# Minibinder variants against a Hyphomicrobiales response regulator

The target comes from a Hyphomicrobiales response regulator with CheY-like receiver, AAA-type ATPase and DNA-binding domains.

Target sequence: MRILILEDDPWIATDLQAILESEGHEIVDSLSSLDEAFRHLDDGFDCALLDIDVIGGKSFGVAEALAARRIPFVFVSASQPSDLPQTLRQAAFVAKPFEERTLLESVDHLSLNRLPC

Starting binder: SKRPKIKALFEMAEFLSKLNPKKAARYQYALERFAKRVEESDDPQAIIRKFTPVIALYSPKEAEKFVNV

Co-folded model of the target and the binder:
Amino acid sequence: MRILILEDDPWIATDLQAILESEGHEIVDSLSSLDEAFRHLDDGFDCALLDIDVIGGKSFGVAEALAARRIPFVFVSASQPSDLPQTLRQAAFVAKPFEERTLLESVDHLSLNRLPC
Amino acid sequence: SKRPKIKALFEMAEFLSKLNPKKAARYQYALERFAKRVEESDDPQAIIRKFTPVIALYSPKEAEKFVNV
Repeated sequence: MRILILEDDPWIATDLQAILESEGHEIVDSLSSLDEAFRHLDDGFDCALLDIDVIGGKSFGVAEALAARRIPFVFVSASQPSDLPQTLRQAAFVAKPFEERTLLESVDHLSLNRLPC
Repeated sequence: SKRPKIKALFEMAEFLSKLNPKKAARYQYALERFAKRVEESDDPQAIIRKFTPVIALYSPKEAEKFVNV
């Protein structure tokens, strides 16, 4: 899949990119701020990985904009799932720190959301 | 051998953990994944080069350890 990453720690962003590329995914964008994220929503990606706390604030507005575009996403964050707004409580969530397998399984589920179980 | 370059990256991760202790576990997980990938890769240089720009953000002198990768 073509993937957008929103993460403001360059070390963590590089780690995410390495994991995803090892499974044949393409990183279209690796962004660190809300402003960048809003400018790149139409860059032609299949899904997104969103940290919650990034430069500019919380990524909930970006998540809602992706949902409106029917672009699947997963939160990758040190926050708790209970910290999500009610409209986002059903969003896929990966806790930091994470194991590689957990991240990849969550991303694989995003690609399968369009298929019947 | 790739060991001296990996060692410099481990030292940087330890340094980052001291600067931002709340992220120490995240850096440790990322470092362990990096080491495993370098050990298992047919092209460990490509993996090492991916982290060189990250190191340069915090210490240009430490990044010089990766220039001849």

Every structure here, and every verdict on whether a mutation strengthens, weakens or maintains binding, is computed rather than measured.

Problem: What does K23Y+R33K+L57W do to the starting binder, our first parent?

Solution: The variant ranks lower. In the parent, loop residue K23 pairs with target D9, R33 on helix 2 pairs with target D15, and L57 on helix 3 touches target P10. The variant cannot be placed reliably on the target, so the cause stays open.

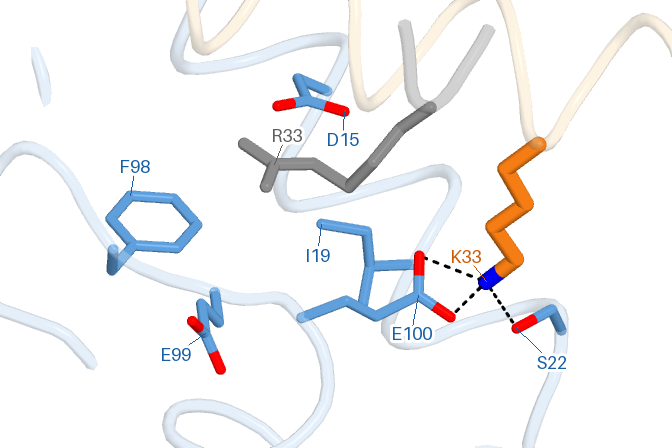
R33K near target D15, I19 and F98, with the old side chain gray, the new one orange and target residues blue. In every panel, a dashed line is a polar contact in that particular model; a bond that most other predictions lack is treated as absent in the text.

Problem: How does R26S, on helix 2, fare?

Solution: Predicted affinity is far higher. R26 rests against target K96 and P97, bringing two positive charges together. Serine only grazes that patch, while binder F34 gains packing against target W11 and T14. Removing repulsion and bulk probably lets the helix settle better. This variant becomes the parent.

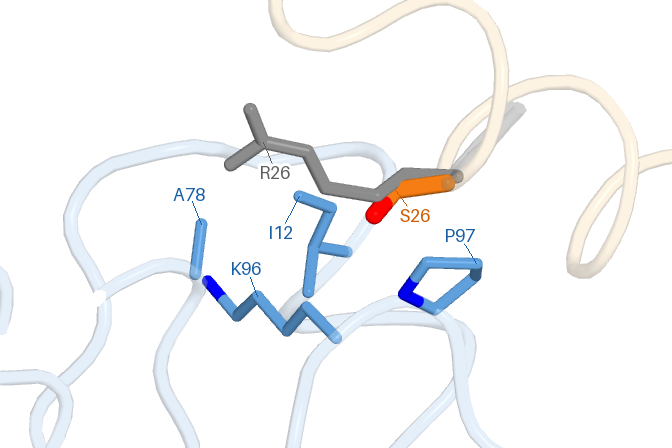
R26S beside target I12, A78, K96 and P97.

Problem: What happens with L16R+K50A+F51Y, spanning helices 1 and 3?

Solution: It is predicted to bind much more weakly. R16 adds a salt bridge to target D9, and A50 replaces a lysine with no steady partner. But Y51 loses phenylalanine's contact with target W11, and binder F34 also leaves that ring. The lost packing may outweigh the new charge pair.

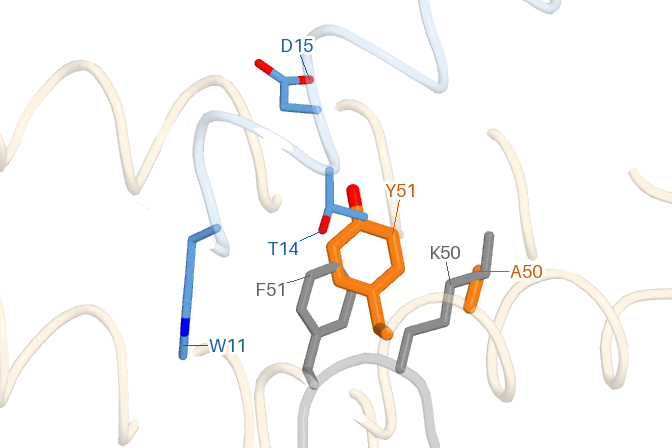
F51Y+K50A with target W11, T14 and D15.

Problem: Does L9V, a small change on helix 1, matter?

Solution: The mutation is predicted to impair binding severely. Leucine and valine both merely brush target W11, so their own contacts do not explain it. Binder Y27 loses its backbone hydrogen bond to that tryptophan, hinting that L9 supports the interface indirectly.

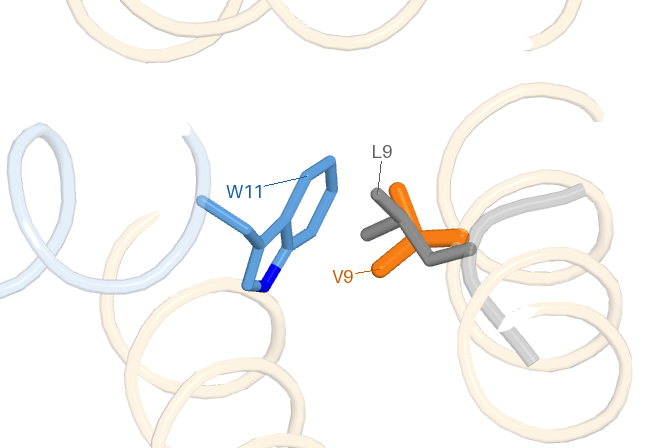
L9V next to target W11.

Problem: Where does Y29K+F51K+L57F, on helices 2 and 3, rank?

Solution: It ranks far lower than the parent. K29 trades packing on target P97 and F98 for a salt bridge to target E99. K51 stays against target W11 and hydrogen-bonds to target T14, while F57 sits more fully on target P10. Lysines may be poor substitutes for rings on these largely nonpolar surfaces.

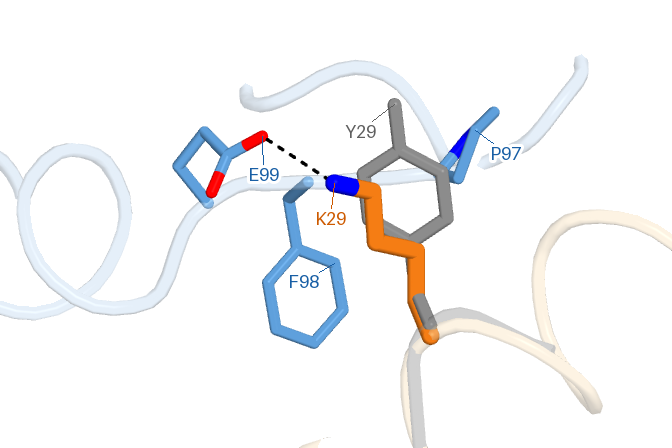
Y29K with target P97, F98 and E99.

Problem: What does K50L do on helix 3?

Solution: The variant is predicted to bind worse. Leucine reaches target T14, Q17 and A18, where lysine has no lasting contact. Meanwhile binder L31 moves against target W11, and binder F34 leaves target W11 and T14. The local gain may come at the cost of the wider fit.

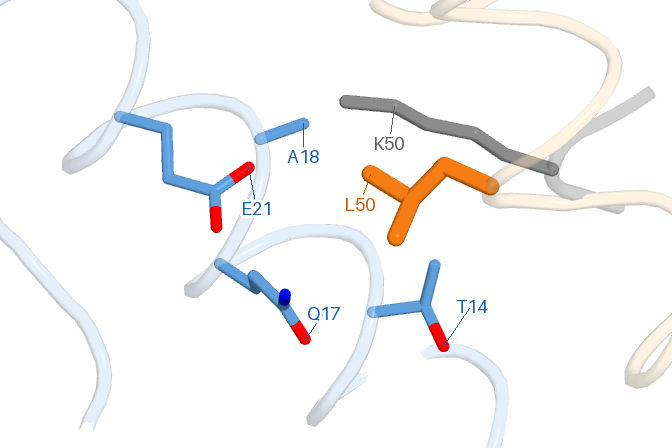
K50L near target T14, Q17 and A18, with the parent overlaid on the variant's pose.

Problem: What about L31A+K50L, which adds a helix 2 mutation?

Solution: The pair is predicted to improve binding and is carried forward. A31, like L31, only skims target W11, and L50 lightly touches target T14 and A18. Binder R37 gains a salt bridge to target E100. Since K50L alone ranks lower, L31A makes the difference in this background, perhaps by giving neighbouring side chains room.

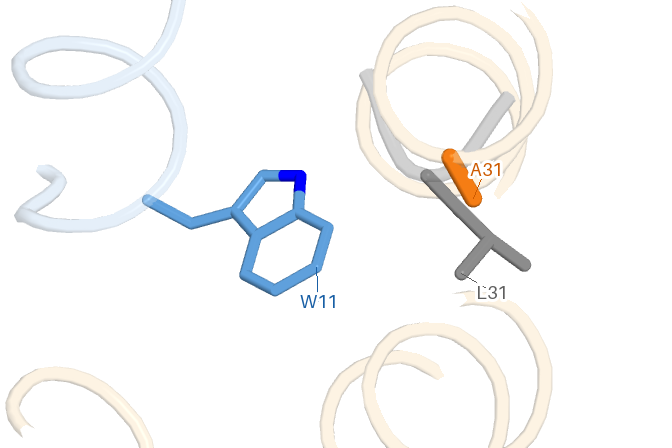
L31A beside target W11.

Problem: How does the new parent respond to F34K on helix 2?

Solution: Predicted affinity is lower. F34 lies against target D15 and A18, whereas lysine hydrogen-bonds to target T14 and the backbone of target W11. Binder A30 and F51 lose their packing on that tryptophan. The new bonds may not repay the cost of partly burying a charge.

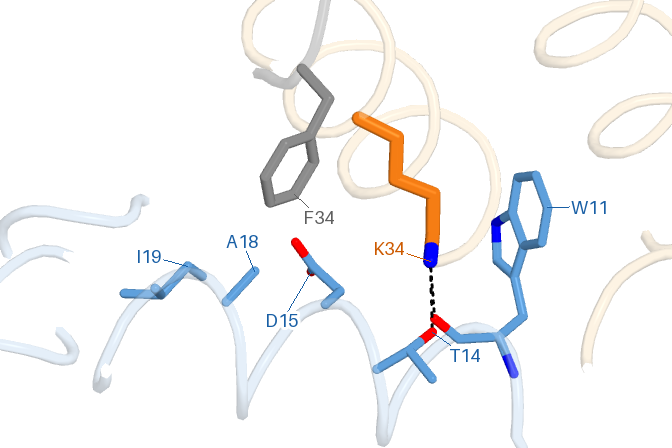
F34K among target W11, T14, D15 and A18.

Problem: What is the effect of K7E+I48F+F51L, on helices 1 and 3?

Solution: The combination ranks lower. Binder positions 7 and 48 have no steady target contact before or after. L51 keeps phenylalanine's contacts with target W11 and T14 but loses target D15. These contacts do not single out a cause.

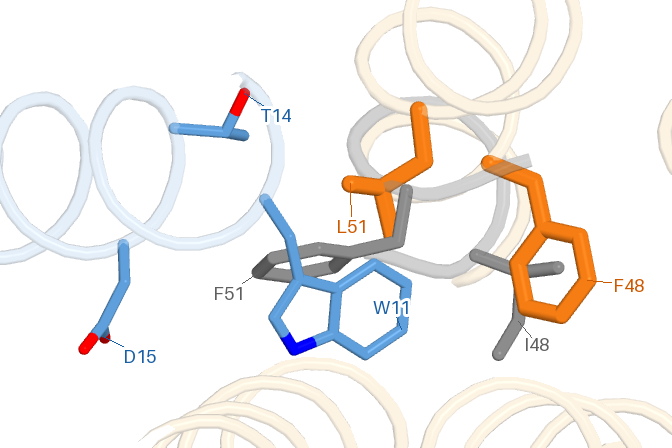
F51L+I48F with target W11, T14 and D15.

Problem: How does R33Y+V54S, on helices 2 and 3, compare?

Solution: It is predicted to bind far worse, and no reliable bound structure emerges. Tyrosine cannot reproduce R33's salt bridge to target D15, and serine offers less nonpolar surface than V54 presents to target P10 and W11. Either change could be responsible.

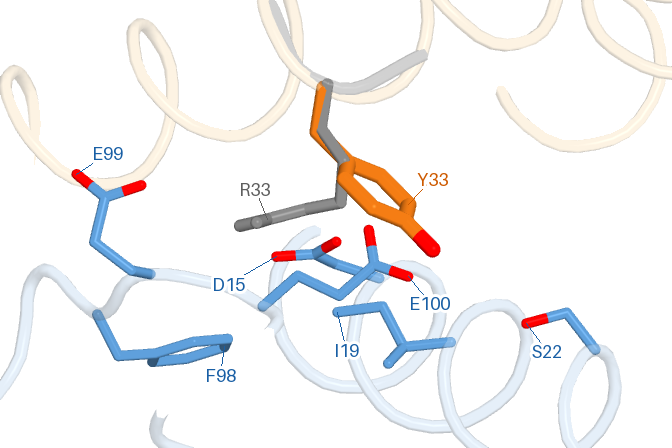
R33Y near target D15, I19 and F98, with the variant overlaid on the parent's pose.

Problem: What follows from P4K+S26T+Y29K, on helices 1 and 2?

Solution: This variant is predicted to bind more weakly. Binder position 4 stays off the interface, and T26 keeps serine's contact with target I12 while adding target P97. K29 again swaps packing on target P97 and F98 for pairing with target E99, possibly a poor trade, though it is never tested alone.

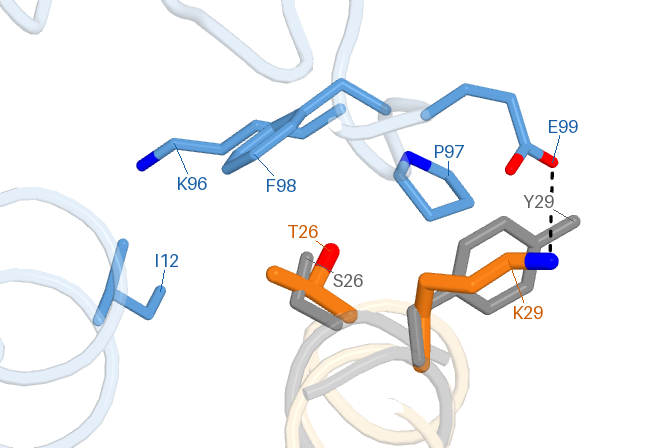
S26T+Y29K beside target I12, P97, F98 and E99.

Problem: Does L50H, on helix 3, change anything?

Solution: Predicted affinity is about the same, and the parent keeps L50. Leucine's glancing contacts with target T14 and A18 give way to packing and a hydrogen bond with that threonine. The bond may simply replace one made with water.

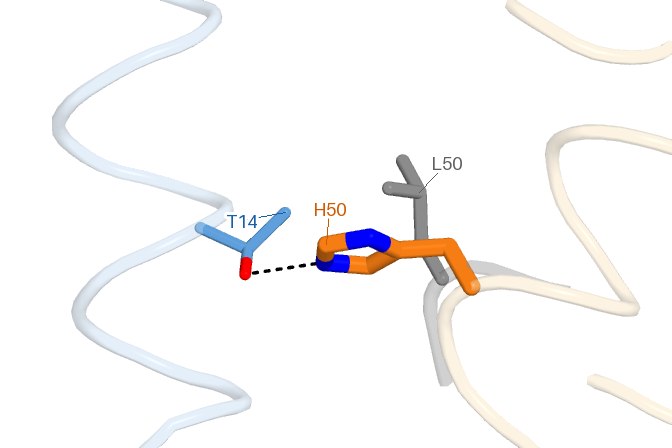
L50H at target T14, with the parent overlaid on the variant's pose.

Problem: Where does K23Y+Y29A+F51L, spread over a loop and two helices, land?

Solution: It ranks higher and becomes the parent. Y23 gives up the salt bridge to target D9 and lies against target I12. A29 lets go of target P97 and F98, L51 still meets target W11 and T14, and binder F34 returns to those same two residues. Better nonpolar packing is a plausible reason, but credit belongs to the set: K23Y and F51L each also appear in lower-ranked variants.

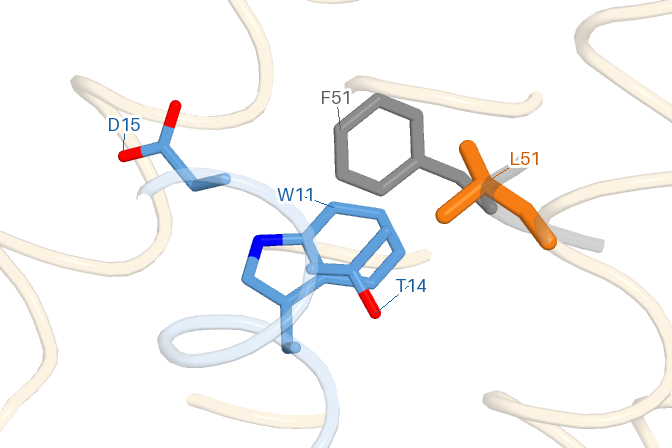
F51L with target W11, T14 and D15.

Problem: What does N20M+R33F+F34Y do to the loop and helix 2?

Solution: It is predicted to impair binding greatly. M20 loses a faint contact with target D9. F33 makes neither arginine's salt bridge to target D15 nor its hydrogen bond to the backbone of target F98. Y34 only grazes target T14, and the whole binder shifts, suggesting that helix 2 has lost its anchors.

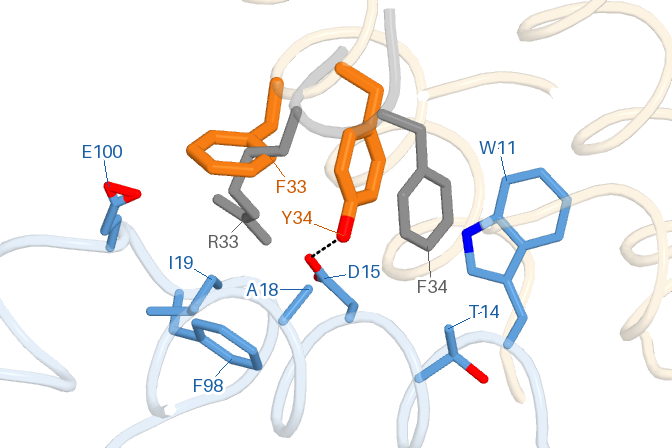
R33F+F34Y near target W11, T14, D15 and F98.

Problem: How does A25I+L57H+Y58F, on helices 2 and 3, fare?

Solution: It ranks about level with the parent, which stays. I25 and H57 preserve the contacts with target P97 and P10, respectively. F58 still touches target P10 but lacks tyrosine's hydrogen bonds to target D9 and the backbone of target W11. Those bonds may be dispensable, or the other mutations may compensate.

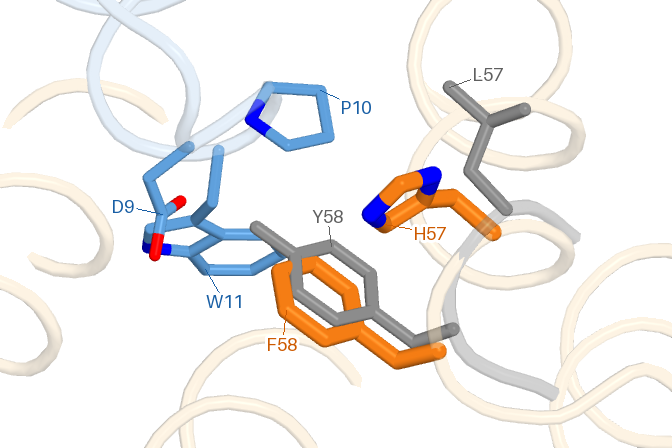
Y58F+L57H beside target D9, P10 and W11.

Problem: What happens with I55A+Y58W on helix 3?

Solution: Predicted affinity is much lower. In the parent, I55 rests on target W11, and Y58 engages target D9, P10 and W11. Neither replacement holds a steady contact, and binder L50 and L51 lose packing too. Alanine may be too small and tryptophan too bulky to keep this helix seated.

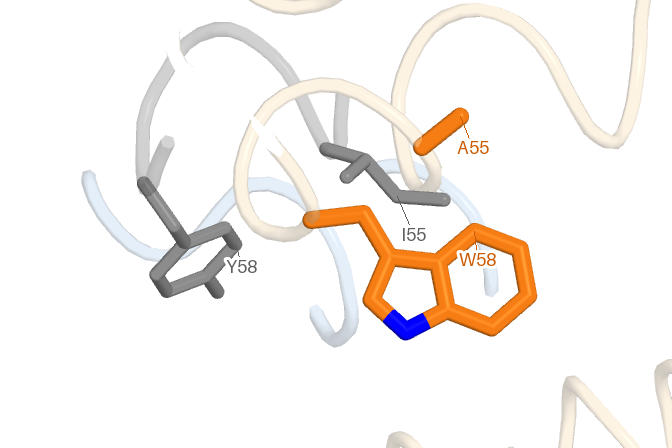
Y58W+I55A, with the parent overlaid on the variant's pose and no target residue near enough to draw.

The best design overall carries K23Y+R26S+Y29A+L31A+K50L+F51L. It has a confidently modelled interface and is predicted to bind far more tightly than the start.

Final binder: SKRPKIKALFEMAEFLSKLNPKYAASYQAAAERFAKRVEESDDPQAIIRLLTPVIALYSPKEAEKFVNV

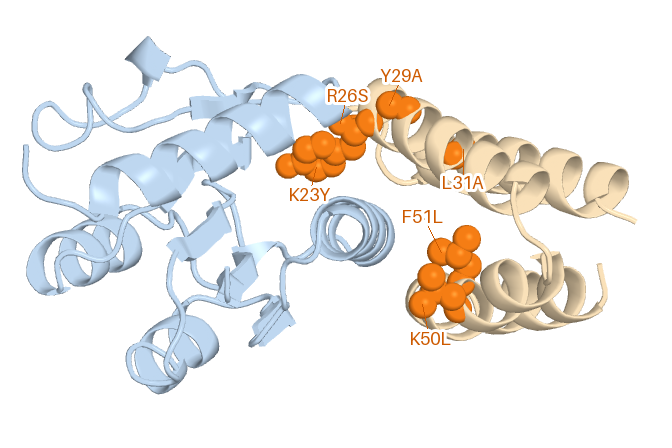
The final complex, with the target pale blue, the binder pale orange and side chains that differ from the start as orange spheres.

The predictions favor a nonpolar cradle around target W11, built from binder M12, L16, Y27, A30, F34, L51, I55 and Y58. Beside it, binder Y23, S26 and Y27 cover target I12, while binder V54 and L57 cover target P10. They also favor keeping R33 opposite target D15: every variant replacing it ranks lower, although each carries other mutations.

Small side chains are favored at binder position 26, where neutral serine avoids repelling target K96, and at position 31 when position 50 is leucine. The predictions disfavor shortening binder L9, putting lysine at position 34, and combinations with lysine at 29 or 51 or with I55A+Y58W. Above all, they favor preserving the packing around target W11 over adding a salt bridge or hydrogen bond at its expense.